# Mutating a nanobody against a DUF6980 protein

The target was a DUF6980 domain-containing protein from *Carbonactinospora thermoautotrophica*. Its binding site spanned helices, strands and loops, mixing aromatic side chains with charged ones.

Target sequence: MSDQAGALPPVEAPQNHDQCCAQMAYAITADDLAFHYSARLREYGIDYKGGGSFQEIEYCPWCGKKLPPPLTEEWYDRVRELGFENPWLVEDDDLPEELRTDRWWKQAGL

Starting nanobody: QVKLQESGGGLVQPGESLTLSCAVSVRFPSFSLMGWYRQAPGKQREMVASIFKRGSTEYLDSVKGRFTVSRDNTKNTVKLQMNSLKPEDTAIYYCNAAGRRDSGGYEYWGQGTQVTVSS

All structures and effects here were predicted by computer, and none was checked in an experiment. Residues are numbered sequentially along each chain, without an antibody scheme. Each mutant was compared with its parent, the best design so far, and only improvements were carried forward.

## Gly99 to Asp

In the nanobody's CDR3 loop, Gly99 grazed target Trp88. Mutating it to Asp was predicted to be harmless. The new carboxylate sat near target Glu43, but any repulsion was apparently mild or offset by shifts elsewhere.

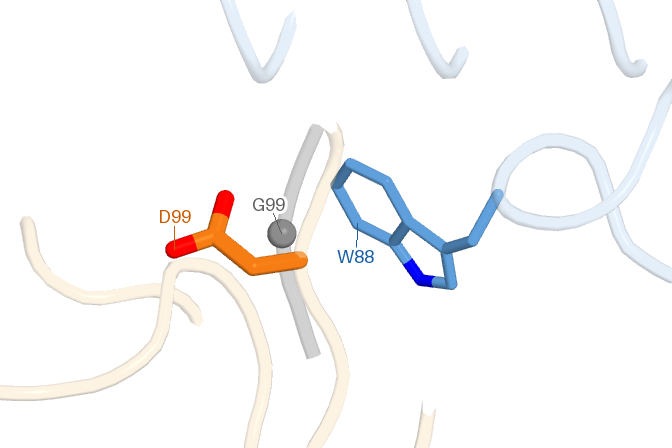
Gly99 to Asp beside target Trp88, with the old residue gray, the new one orange and the target blue. In every panel, a dashed line is a polar contact in that particular model; only those that persist from model to model count as bonds in the text.

## Gly105 to Ser

Gly105 in CDR3 shared a backbone hydrogen bond with target Trp88. Serine here was predicted to destabilize the complex greatly. It also bonded to that backbone and rested against Trp88, but binder Glu107 lost its hydrogen bond to target Asn86. Even a small side chain may have disturbed the loop's fit.

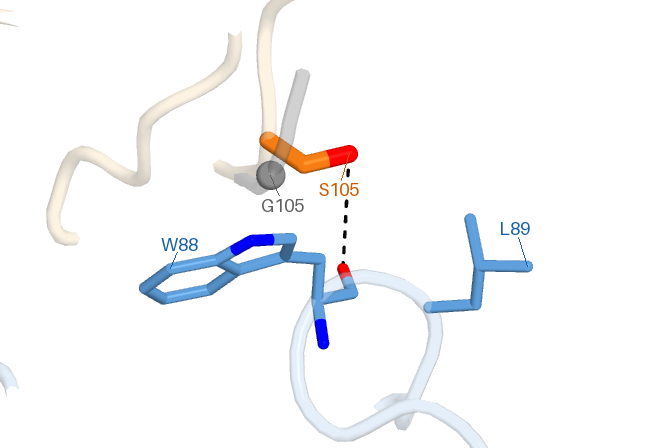
Gly105 to Ser, with target Trp88 and Leu89.

## Phe52 to Leu and Arg100 to Leu

Phe52 in CDR2 lay against target Glu73, Tyr76 and Trp88. Arg100 in CDR3 touched target Trp75 and Trp88, hydrogen-bonded to the Trp88 and Val90 backbones, and paired with Asp92, despite nearby Arg40. Changing both to leucine was expected to hurt badly.

Leu52 no longer reached target Trp88, while Leu100 met target Arg40, Leu41 and Trp75 without arginine's polar bonds. Either loss could have been responsible.

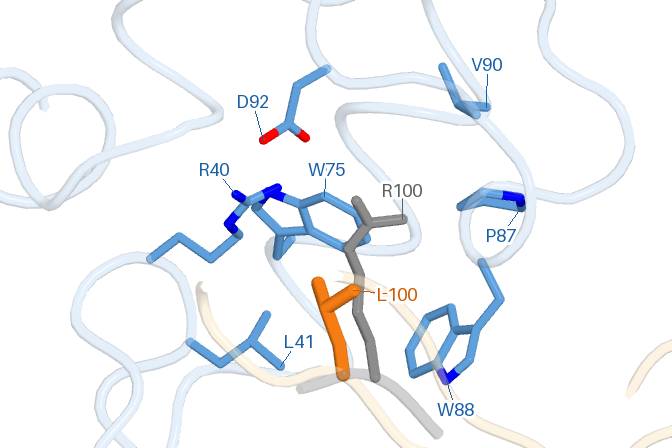
Arg100 to Leu among target Arg40, Leu41, Trp75, Trp88 and Asp92.

## Phe28 to Thr and Ser56 to Arg

Phe28 in CDR1 touched target Gln55 and bonded through its backbone to Tyr48, while Ser56 in CDR2 hydrogen-bonded to target Glu73. With Thr and Arg in their places, the predicted effect was positive, and this mutant became the parent.

Thr28 only brushed target Tyr48, but Arg56 formed salt bridges with target Glu73 and Asp77, although Arg80 was close. Those acids, a helical turn apart, plausibly suited a long cation, though this mutant alone could not separate the two mutations.

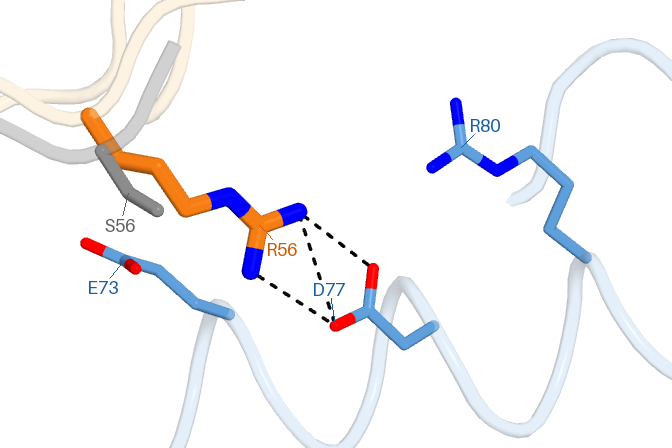
Ser56 to Arg, with target Glu73, Asp77 and Arg80.

## Phe52 to Leu and Arg56 to Ala

Binder Phe52 contacted target Glu73, Tyr76 and Trp88, and binder Arg56 bridged the helix's acids. Shrinking them to Leu and Ala was predicted to be very harmful. Leu52 lost target Trp88 and Ala56 had no lasting contact, so both packing and charge pairing probably suffered.

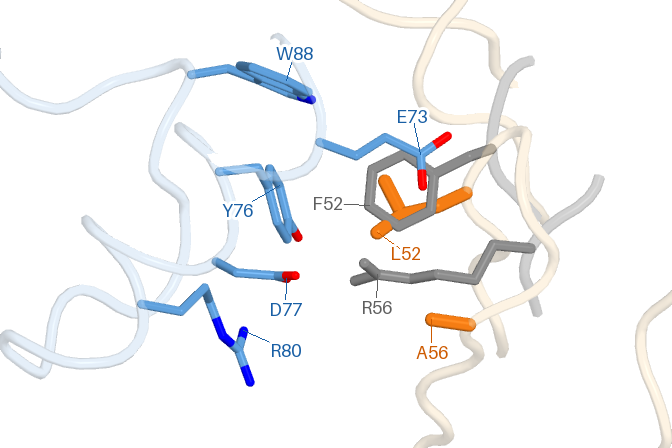
Phe52 to Leu and Arg56 to Ala, with target Glu73, Tyr76, Asp77 and Trp88.

## Tyr106 to Phe

Tyr106 in CDR3 skimmed target Gly52, Trp88 and Leu89. Removing its hydroxyl was expected neither to help nor to hurt. Phe106 still brushed the latter two, suggesting that the hydroxyl contributed little.

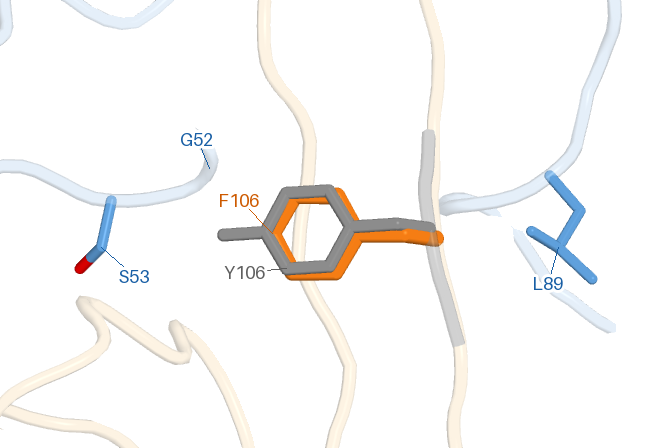
Tyr106 to Phe near target Gly52, Ser53 and Leu89.

## Gly99 to Val

Binder Gly99, in glancing contact with target Trp88, was next changed to valine. The predicted effect was negative. Val99 made only faint contact with target Gly52 and Phe54. Since aspartate had been tolerated, the trouble may have been valine's branching close to the backbone.

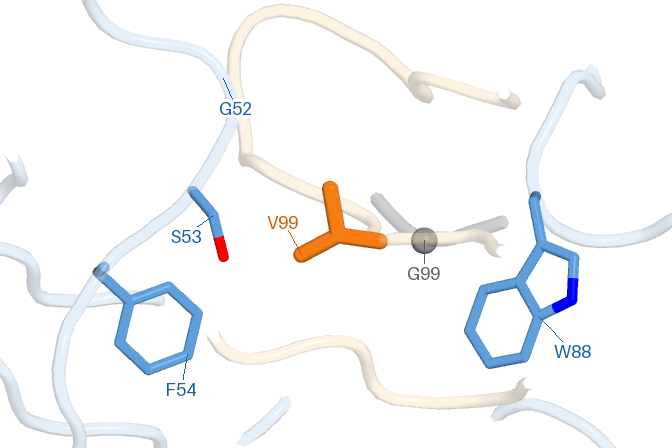
Gly99 to Val, with target Gly52, Ser53, Phe54 and Trp88.

## Phe52 to Trp and Arg56 to Glu

This mutant enlarged binder Phe52, which lay against target Glu73, Tyr76 and Trp88, and reversed the charge of binder Arg56, the partner of target Glu73 and Asp77. Together, the mutations were predicted to destabilize the complex.

Trp52 met target Tyr76, Pro87 and Trp88, and the new glutamate paired with target Arg80. That pairing may not have repaid the lost bridges, or the larger ring may have displaced binder Ser32 and Leu33, whose contacts changed.

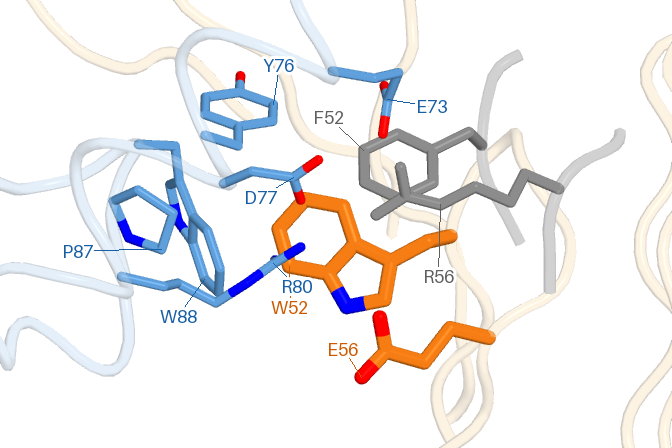
Phe52 to Trp and Arg56 to Glu, with target Glu73, Tyr76, Asp77, Arg80, Pro87 and Trp88.

## Pro29 to Leu

Pro29 in CDR1 rested on target Ser53. For leucine, the predicted effect was neutral. It kept the same contact, so proline's rigid ring seemed dispensable.

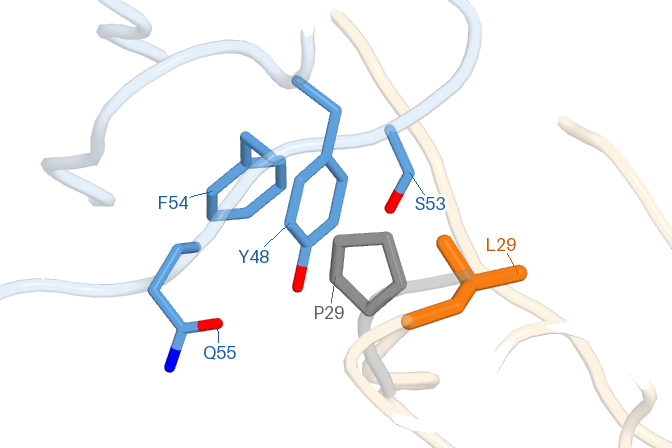
Pro29 to Leu near target Tyr48, Ser53, Phe54 and Gln55.

## Arg101 to Tyr

Arg101 in CDR3 hydrogen-bonded to target His36 and formed a salt bridge with Asp47. Tyrosine was predicted to stabilize the complex and was carried forward.

Tyr101 hydrogen-bonded to both old partners and nestled against target His36, Gly52, Ser53 and Phe54. Its ring probably filled this patch better, while its hydroxyl preserved polar contact without a charge.

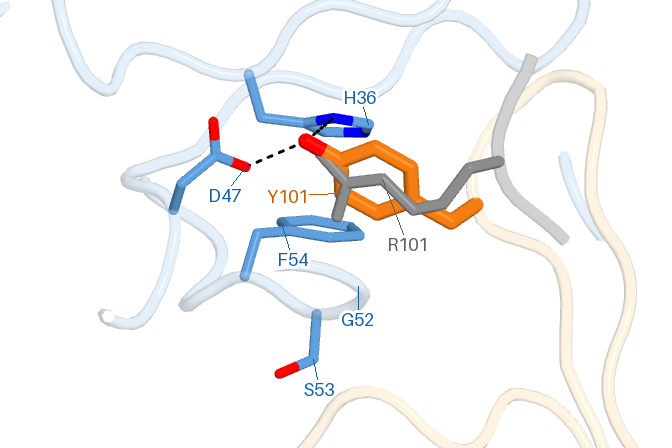
Arg101 to Tyr among target His36, Asp47, Gly52, Ser53 and Phe54.

## Phe52 to Leu and Arg56 to Ser

Binder Phe52 still touched target Glu73, Tyr76 and Trp88, while binder Arg56 held target Glu73 and Asp77. Replacing them with Leu and Ser had a strongly negative predicted effect.

Leu52 kept all of phenylalanine's partners this time, but Ser56 found no stable contact, and binder Leu33 lost target Tyr76. The missing salt bridges were a likely cause, though leucine may have contributed.

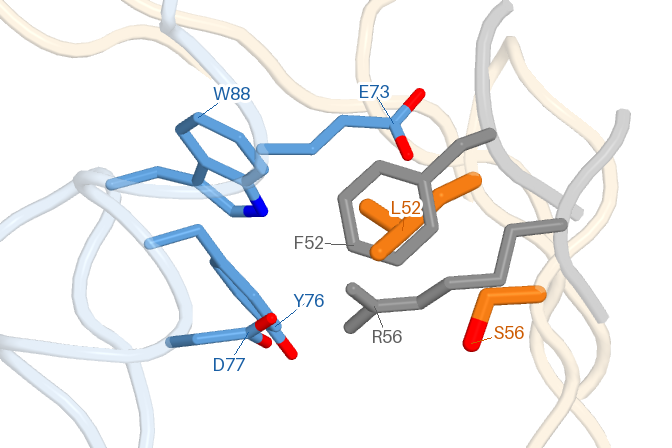
Phe52 to Leu and Arg56 to Ser, with target Glu73, Tyr76, Asp77 and Trp88.

## Arg100 to Met

Binder Arg100 engaged target Trp75, Asp92 and the Trp88 and Val90 backbones, close to Arg40. Methionine was predicted to be harmless. It lay against target Arg40, Leu41, Trp75 and Trp88, while binder Asp102 let go of target Ser38 and Arg40. Added packing and reduced repulsion may have balanced the lost polar bonds.

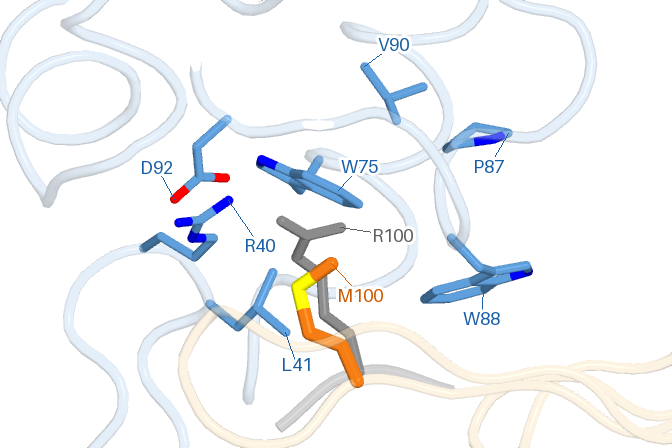
Arg100 to Met among target Arg40, Leu41, Trp75, Trp88 and Asp92.

## Thr28 to Phe

Binder Thr28 now leaned on target Tyr48. Restoring phenylalanine was expected to make little difference. The ring touched target Tyr48 and Gln55 without evident benefit, which suggested that Arg56 had driven the earlier joint gain.

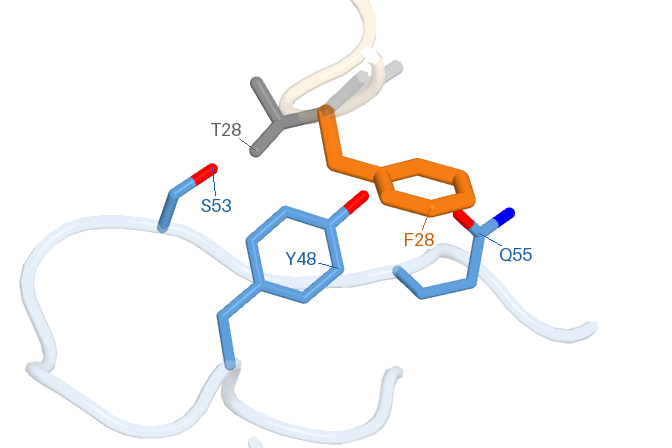
Thr28 to Phe, with target Tyr48, Ser53 and Gln55.

## Thr28 to Phe and Arg100 to Met

Binder Thr28, against target Tyr48, and binder Arg100, paired with target Asp92, were then mutated together to Phe and Met. The predicted effect was neutral. Phe28 met target Tyr48 and Ser53, and Met100 met target Arg40, Leu41 and Trp75. Packing again seemed to stand in for polar bonds.

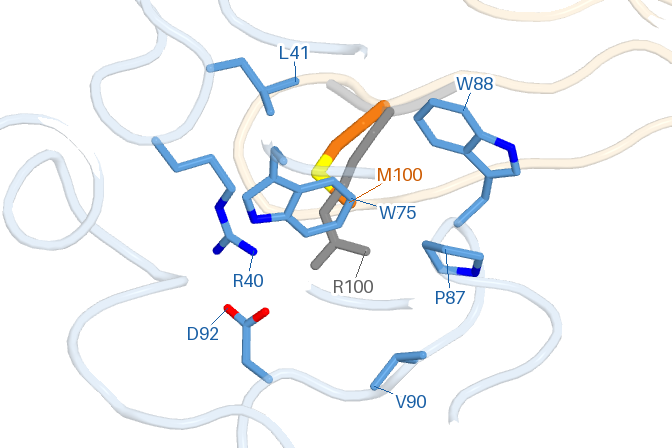
Arg100 to Met in the double mutant, with target Arg40, Leu41, Trp75 and Asp92.

## Arg56 to Lys

Binder Arg56 bridged target Glu73 and Asp77. Lysine, with the same charge, was expected to hurt. It paired with Asp77 but merely rested against Glu73, probably because its compact amine could not span the acids as arginine's broad guanidinium group did.

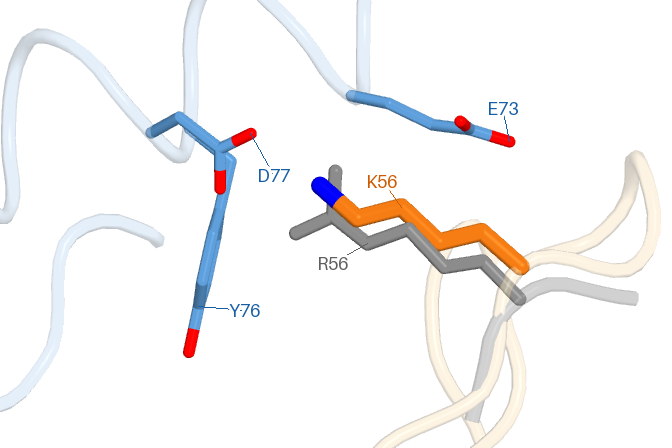
Arg56 to Lys beside target Glu73, Tyr76 and Asp77.

## Pro29 to Ile

In this parent, binder Pro29 sat against target Tyr48. Isoleucine was predicted to be helpful and was kept. It only grazed target Tyr48 and Ser53, so the contacts did not explain why it gained where leucine had not.

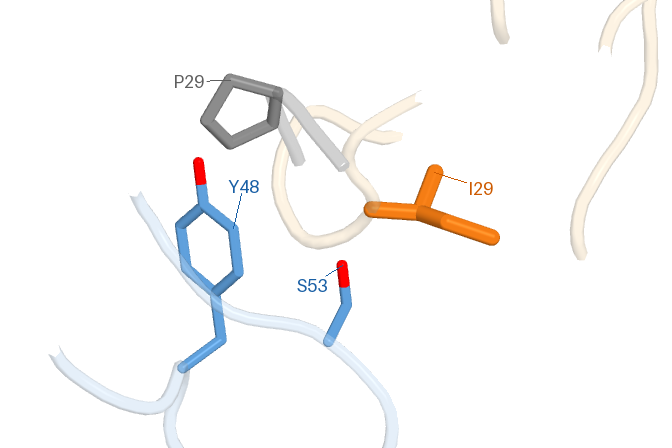
Pro29 to Ile near target Tyr48 and Ser53, with the parent overlaid on the new pose.

## What the predictions favored

The best design combined Phe28 to Thr, Pro29 to Ile, Ser56 to Arg and Arg101 to Tyr. Together they were predicted to stabilize the complex greatly relative to the start, and the interface was modelled with confidence.

Final nanobody: QVKLQESGGGLVQPGESLTLSCAVSVRTISFSLMGWYRQAPGKQREMVASIFKRGRTEYLDSVKGRFTVSRDNTKNTVKLQMNSLKPEDTAIYYCNAAGRYDSGGYEYWGQGTQVTVSS

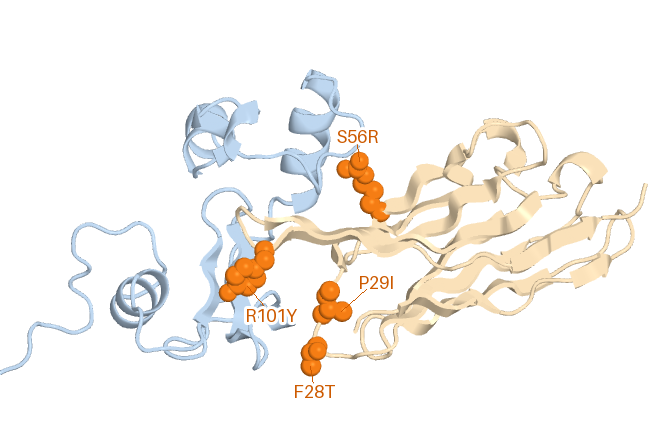
The final complex, with the target pale blue, the binder pale orange and the mutated side chains as orange spheres.

The predictions most clearly favored arginine at binder position 56, spanning target Glu73 and Asp77, and tyrosine at 101, combining ring packing with a hydrogen bond to target Asp47. Isoleucine was preferred at 29 for unclear reasons. Binder Leu33 and Phe52 covered target Tyr76 and Trp88, while binder Glu58 and Asp102 paired with target Arg80 and Arg40, respectively. Binder position 100 accepted a long side chain, either Arg or Met, and positions 28 and 106 tolerated the alternatives tried.

The models argued against serine at binder position 105, valine at 99 and even lysine at 56. Phe52 looked safest left alone, although it was never mutated by itself.